Target, a winged helix DNA-binding protein from Kineosporiaceae: MSGRTAAEDDVGTAPELDTVIHAPARLRLVAALAALEPGDSIAFPRLQKLQDLTAGNLGAHLRKLEDAGYVAVEKTHRGRTPTTYVALTPRGRQALVDHTAALRALLEPVVPRPAARPVEETP
Starting binder, a minibinder of 73 residues: SEELEEMIRTVAYYVVKMAYERIKGLSEEERREERRRLTEHIVERIREKFKNSVPYEELKRMIERRFDEFAAQ

Computed backbone of the complex, before any changes:
Amino acid sequence: MSGRTAAEDDVGTAPELDTVIHAPARLRLVAALAALEPGDSIAFPRLQKLQDLTAGNLGAHLRKLEDAGYVAVEKTHRGRTPTTYVALTPRGRQALVDHTAALRALLEPVVPRPAARPVEETP
Amino acid sequence: SEELEEMIRTVAYYVVKMAYERIKGLSEEERREERRRLTEHIVERIREKFKNSVPYEELKRMIERRFDEFAAQ
Repeated sequence: MSGRTAAEDDVGTAPELDTVIHAPARLRLVAALAALEPGDSIAFPRLQKLQDLTAGNLGAHLRKLEDAGYVAVEKTHRGRTPTTYVALTPRGRQALVDHTAALRALLEPVVPRPAARPVEETP
Repeated sequence: SEELEEMIRTVAYYVVKMAYERIKGLSEEERREERRRLTEHIVERIREKFKNSVPYEELKRMIERRFDEFAAQ
């Protein structure tokens, strides 16, 4: 029984960090998924091994991430055994970017984002 | 309160992790000096973010412990 579905999108009115991503294991998972090429997915057993989690713990974390819309969990058939694949959604990628920026701001002075200059990579 | 404390611990974990990665390649003397500066900065920024809900010294000890943990790995 959960009554807390309506207020979680109101990020700008309190000192909110994303409560789904900020848990250490879930942040680590989202970061690992973000390291894949956009559009790529990873099989559940491989993700489990890379994160050193039990299947139960990984499953529980992925469910929370999926409920938030941050990951896609899909079973696919390549002609044989169904395999569960996990991918970061565009919403999840944006949430990671926002969370990382909020964490970095705690480490750095506030960096103004001037609109007058486009992104400059070259000197 | 428990949720707030967990959130603060998690933020501290990741912010210190990022800070340590910046300084781990410095000499021991430089690393110690930068760690002191970063610790004070991180404490003040987290307290500002969470509206001073955690005493300064308590948060400072938490941050210092996290730095020690990363350095021991």

The site on the target combined helical residues (Pro24, Leu27, His99, Thr100, Leu103, Arg104, Ala105, Leu106 and Leu107) with loop residues (Glu16, Leu17, Asp18, Thr19, His22, Ala23, Glu108, Pro109 and Val110). It was therefore a largely greasy surface, rich in leucine, with histidines and a few charged groups around it. All structures and binding effects described here were computed, and none has been tested by experiment. The starting binder could not be placed on the target with confidence, so its own contacts were unknown. Each design below was compared with the parent sequence, meaning the best sequence up to that point.

The first design carried M7F/T10D, both in helix 1 of the binder. What Met7 and Thr10 had touched could not be said. The design was predicted to bind much more tightly and became the parent sequence. In the model, binder Phe7 lay against target Leu17, Asp18, Thr19 and His22, while binder Asp10 hydrogen-bonded to target His22 and also touched Pro24. A large hydrophobic ring and an acid facing a histidine probably both suited this corner, though their shares could not be separated.

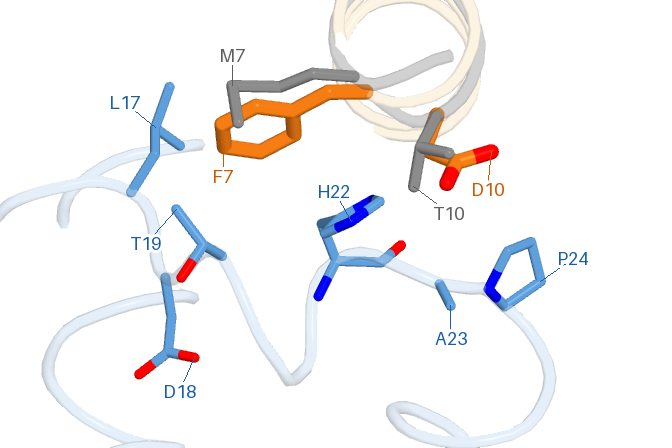
M7F/T10D in close-up, with the old side chains in gray, the new ones in orange and target residues including Leu17, Asp18, Thr19 and His22 in blue. Each close-up shows one of several predicted models, with close polar atoms joined by dashes; some don't hold up in repeat predictions, and the text doesn't count them.

The next design combined D10E/R22M/R45T/K49W. In the parent sequence, Asp10 bonded to target His22; Arg22 paired with target Glu108 and touched Leu107; Arg45 hydrogen-bonded to the backbone of target Ala105 and Glu108; and Lys49 paired with target Glu16 beside Leu17. Predicted binding was greatly reduced, and the parent sequence was kept. No dependable placement remained from which to read new contacts. The loss of three positive charges near target acids may have contributed.

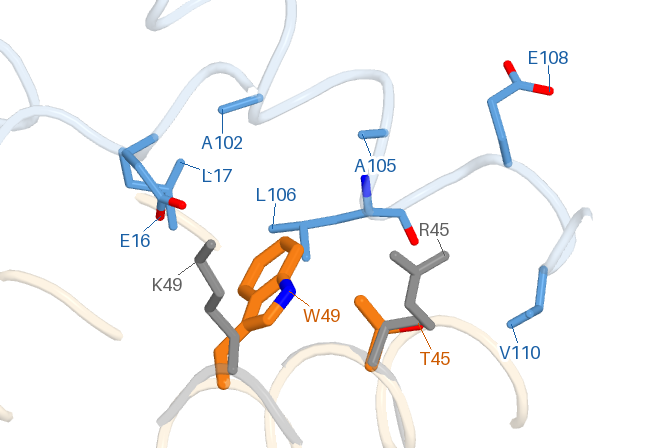
K49W and R45T laid onto the earlier design's pose, near target Glu16, Leu17, Ala105, Leu106 and Glu108.

F7S/Y14M followed. Phe7 covered target Leu17, Asp18, Thr19 and His22, and Tyr14 rested on target Leu27 and Leu103. The calculation strongly disfavored this design, so the parent sequence stood. The new contacts could not be assigned. Serine is small and polar, and probably could not replace the hydrophobic cover that Phe7 gave Leu17, but Y14M may have mattered too.

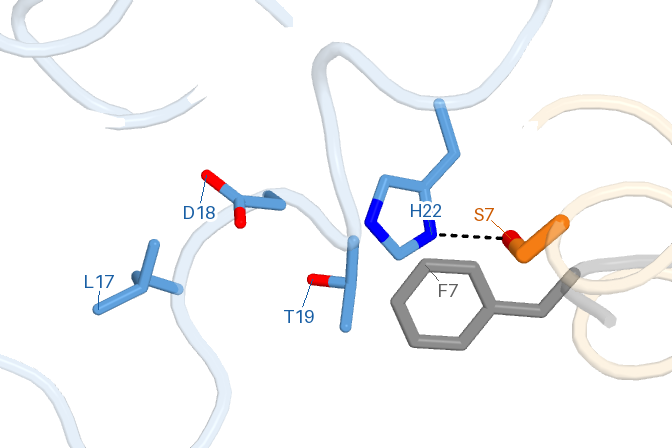
F7S in close-up, with target Leu17, Asp18, Thr19 and His22.

In Y14Q/V43T/S53A, only the first mutation altered a contact residue: Tyr14 still lay on target Leu27 and Leu103, whereas Val43 and Ser53 touched nothing on the target. The design was predicted to bind more tightly and became the parent sequence. Binder Gln14 kept both leucine contacts and added hydrogen bonds to target His99 and to the backbone of His22. Those polar contacts are a plausible source of the gain, although the three mutations were not tested apart.

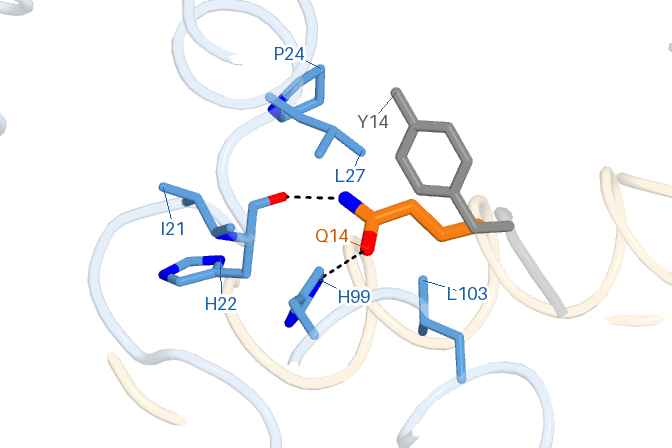
Y14Q in close-up, with target His22, Leu27, His99 and Leu103.

M18K/R45P/K49H came next. Met18 sat among target Leu103, Arg104 and Leu107, Arg45 held the backbone of Ala105 and Glu108, and Lys49 touched Leu17. Predicted binding fell sharply, and the mutations were dropped. With no trustworthy pose, the new contacts were unknown. One likely problem was the placing of a positive lysine at position 18, close to target Arg104.

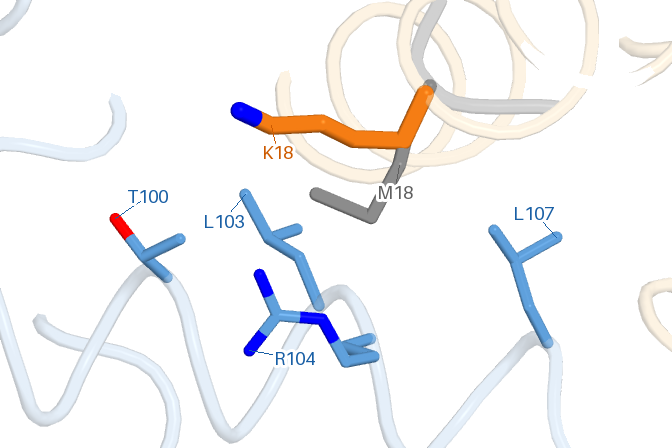
M18K laid onto the earlier design's pose, near target Thr100, Leu103, Arg104 and Leu107.

Four mutations were then joined as D10T/V11M/Q14M/I46L. Asp10 and Gln14 supplied the hydrogen bonds to target His22 and His99 already described, Val11 lay on target Leu17, and Ile46 made only slight contact with target Leu106. This design was predicted to bind far more weakly, leaving the parent sequence in place. Its pose was too uncertain to show new contacts. Methionine cannot form the side-chain hydrogen bonds that Gln14 made, which may explain part of the loss.

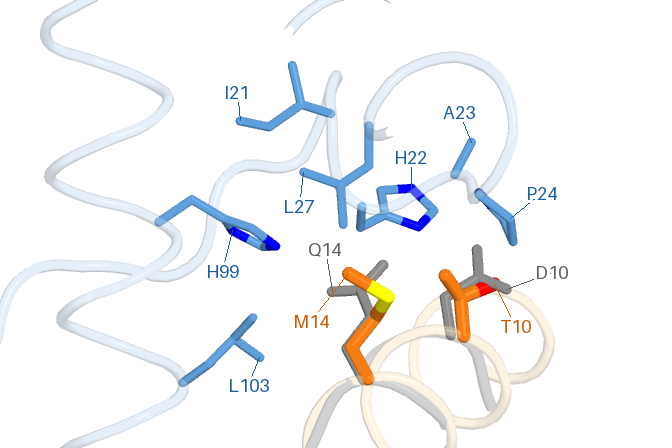
Q14M and D10T laid onto the earlier design's pose, near target His22, Pro24, Leu27, His99 and Leu103.

F7W/V11A/A19L changed three helix 1 residues facing the target. Phe7 and Val11 both touched target Leu17, and Ala19 lightly met target Leu107. The calculation disfavored the design by a wide margin, and the parent sequence was retained. Nothing firm could be said of the new contacts. The changes in side-chain size, two larger and one smaller, may have disturbed the fit, but which of them did so remained open.

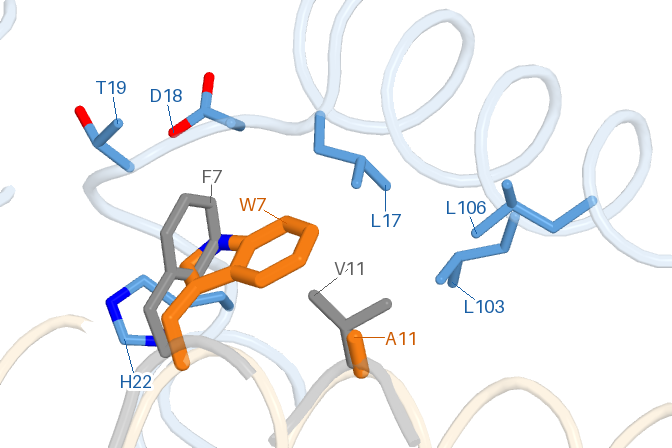
F7W and V11A laid onto the earlier design's pose, near target Leu17, Asp18, Thr19 and His22.

With F7H/V15I/R22K, the residues replaced were Phe7, over target Leu17 and His22; Val15, against target Leu103, Leu106 and Leu107; and Arg22, which paired with target Glu108 despite lying near the like-charged Arg104. Predicted binding was again greatly reduced, and none of the mutations was carried forward. The model gave no reliable new pose. Histidine is more polar than phenylalanine and was probably a poorer partner for Leu17.

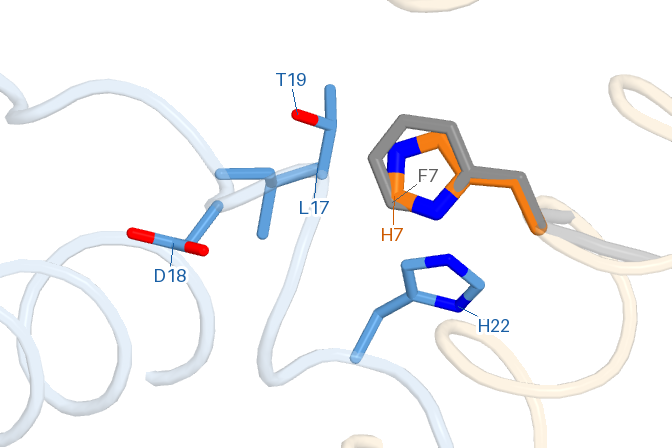
F7H laid onto the earlier design's pose, near target Leu17, Asp18, Thr19 and His22.

F7M/I42L/M62I/R65E altered Phe7 once more, along with Ile42, which touched target Leu107, and two helix 3 residues that were clear of the target. Predicted binding was essentially unchanged, so the parent sequence was kept. Binder Met7 still covered target Leu17, Thr19 and His22 but no longer Asp18, and Leu42 kept its contact with Leu107. Methionine is also large and hydrophobic, which may be why it was tolerated.

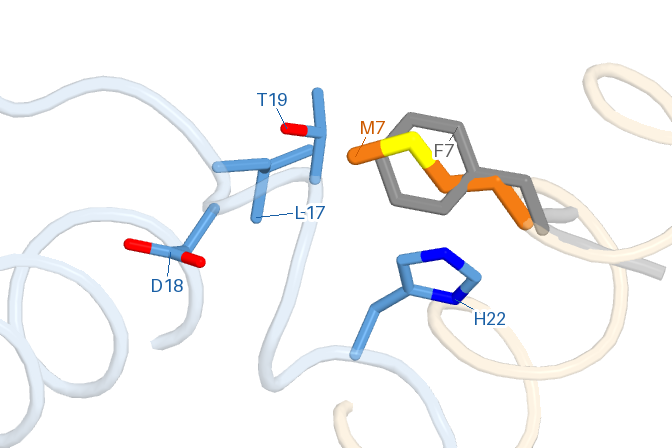
F7M in close-up, with target Leu17, Asp18, Thr19 and His22.

None of the residues replaced in E5M/Y13R/K17Q/E28P touched the target: three were in helix 1, and Glu28 was in helix 2. The design was nevertheless predicted to bind more tightly, and all four mutations entered the parent sequence. The new residues made no target contacts either, so the interface does not explain the improvement.

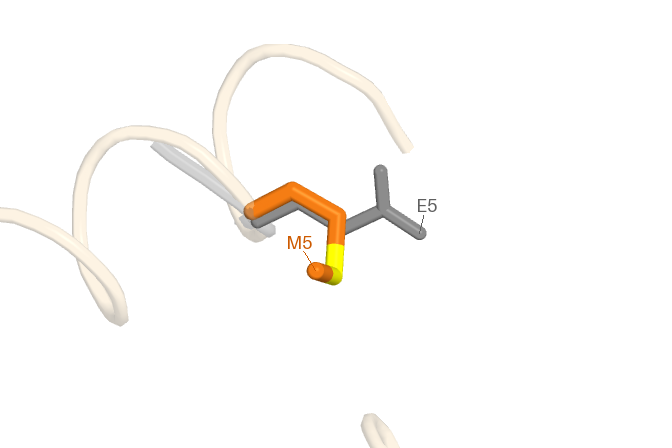
E5M in close-up, with no target residue near enough to be drawn.

D10E/R45P paired two interface mutations. Asp10 bonded to target His22 and touched Pro24, and Arg45 bonded to the backbone of target Ala105 while touching Leu106. The design was predicted to bind much more weakly and was set aside. Its contacts could not be resolved. Proline lacks the backbone hydrogen that helices normally use, so R45P may have disturbed helix 2; the effect of the longer acid at position 10 could not be judged separately.

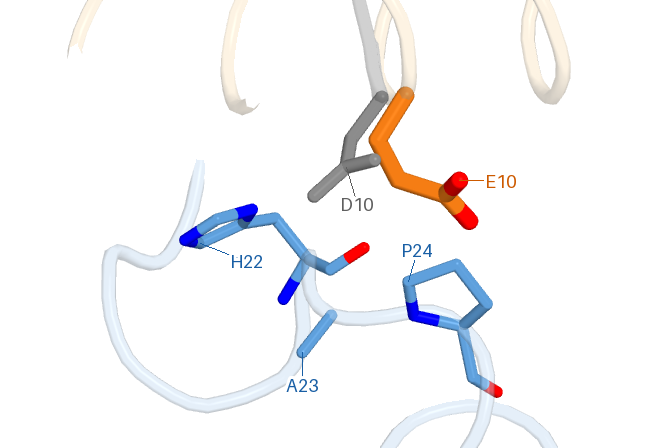
D10E laid onto the earlier design's pose, near target His22, Ala23 and Pro24.

In Q14F/R37Y/R45M, Gln14 gave up its place between target Leu27, Leu103 and His99, Arg45 its hold on the backbone of Ala105, and Arg37 had no target contact to lose. The calculation strongly disfavored the result, and the parent sequence remained. No settled pose was available. Phenylalanine and methionine offer hydrophobic surface but no side-chain hydrogen bonds, a likely weakness at both contact positions.

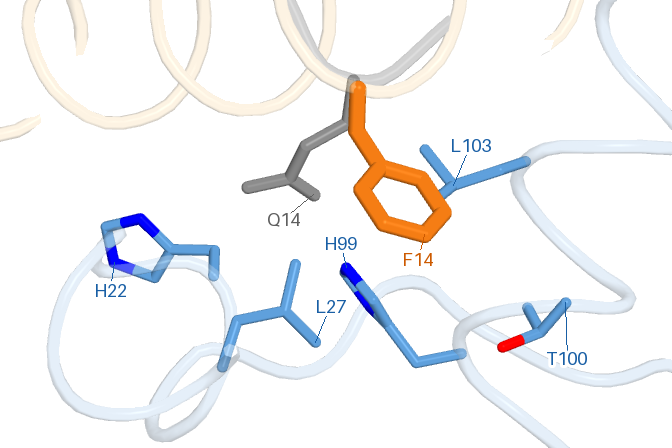
Q14F laid onto the earlier design's pose, near target His22, Leu27, His99 and Leu103.

R37H/P55A replaced one helix 2 residue and one loop residue, both away from the target. Predicted binding was about the same, and the parent sequence was not replaced. Neither His37 nor Ala55 reached the target, which fits the lack of any clear effect.

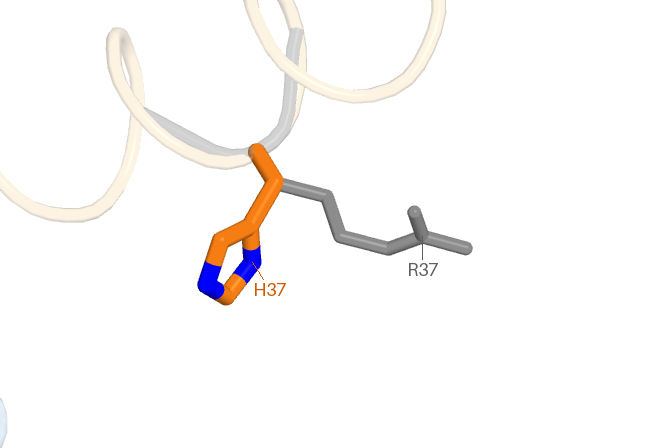
R37H in close-up, with no target residue near enough to be drawn.

E29D/I42V/R66Y included one contact residue, Ile42, which lay against target Leu107; Glu29 and Arg66 touched nothing there. This design was predicted to bind more tightly and became the parent sequence. Binder Val42 made a slighter contact with Leu107, while the unchanged His41 gained one with target Pro109. These small shifts do not clearly account for the improvement.

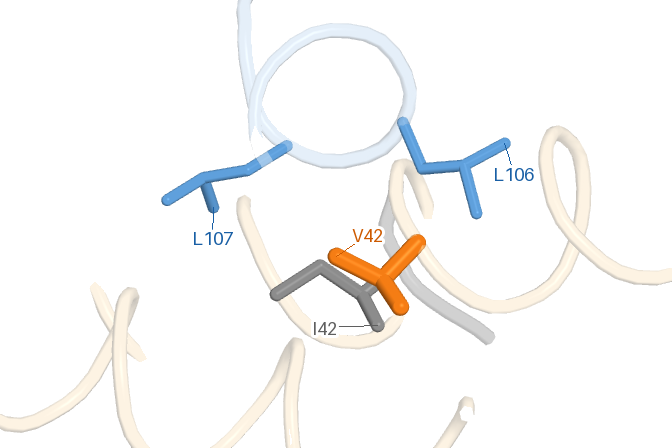
I42V in close-up, with target Leu106 and Leu107.

V15I/R22G returned to two helix 1 positions: Val15 against target Leu103, Leu106 and Leu107, and Arg22 paired with target Glu108 and touching Leu107. The design was predicted to bind more weakly, and the parent sequence was kept. Binder Ile15 preserved all three leucine contacts, but Gly22 made none. Loss of the charge pairing with Glu108 is therefore the likelier cause, though not an isolated one.

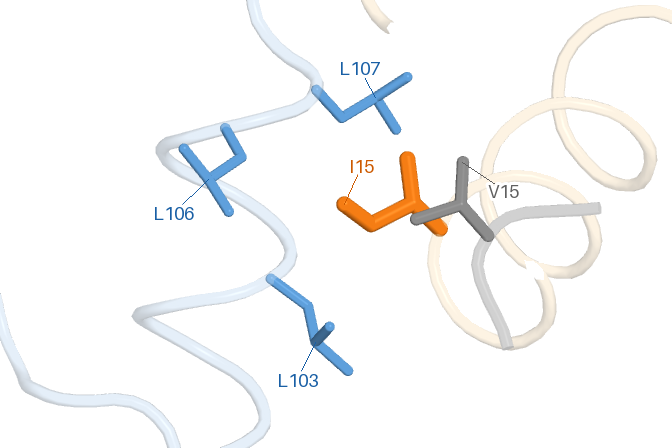
V15I in close-up, with target Leu103, Leu106 and Leu107.

The last design was F7V/V11F/R45L/K49A. Phe7 and Val11 shared target Leu17, Arg45 bonded to the backbone of Ala105, and Lys49 paired with target Glu16 while touching Leu17 and Leu106. Predicted binding was greatly reduced, and the parent sequence stood. The new contacts could not be determined. Removing both positive side chains from helix 2 left Glu16 without its partner, which may have contributed.

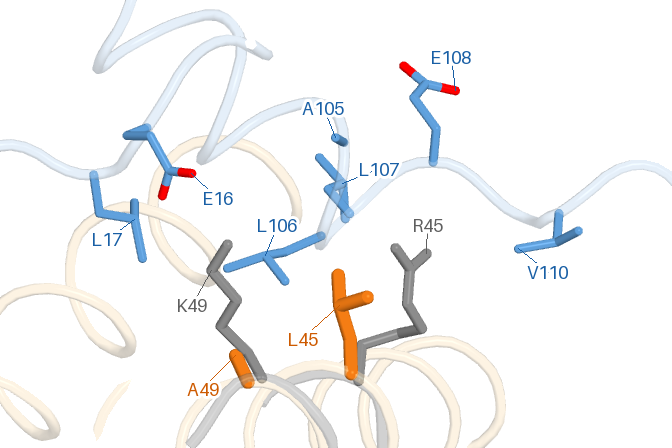
R45L and K49A laid onto the earlier design's pose, near target Glu16, Ala105, Leu106 and Glu108.

The best sequence overall was thus the one completed by E29D/I42V/R66Y, which was predicted to bind much more tightly than the starting binder: SEELMEFIRDVARQVVQMAYERIKGLSPDERREERRRLTEHVTERIREKFKNAVPYEELKRMIERYFDEFAAQ

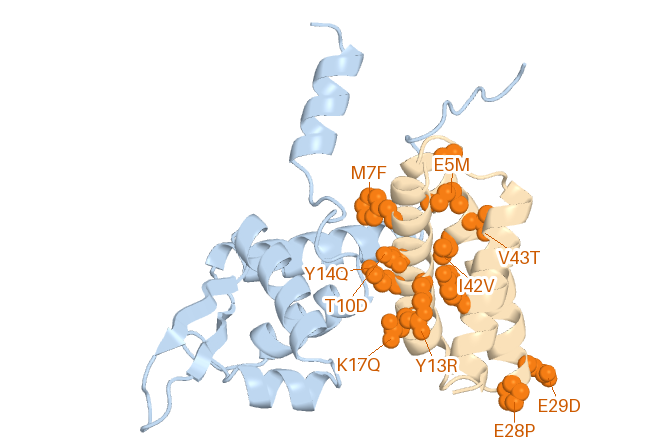
The whole final complex, with the target in pale blue, the binder in pale orange and the side chains that differ from the start shown as orange spheres.

For this target, the predictions favored a binder whose helix 1 carried a hydrophobic face with polar residues set into it. Position 7 called for a large hydrophobic side chain over target Leu17 and His22: phenylalanine served well and methionine about equally, while designs with serine, histidine, valine or tryptophan there fared badly, always alongside other mutations. Position 10 favored aspartate facing His22; glutamate and threonine appeared only in designs that failed in the calculation. Position 14 favored glutamine, which could touch Leu27 and Leu103 and still hydrogen-bond beside them. Valine at 11 and 15, methionine at 18 and alanine at 19 completed the contacts with the leucines, although isoleucine at 15 kept the same ones.

Positive side chains were favored at 22, near Glu108, at 45, against the end of the target helix around Ala105, and at 49, near Glu16. The evidence at 45 and 49 is shared, because every change at 49 came with one at 45. The predictions advise against small or polar residues at 7, added positive charge near Arg104, and proline at 45. Some gains came with mutations far from the target, and the contacts leave those unexplained.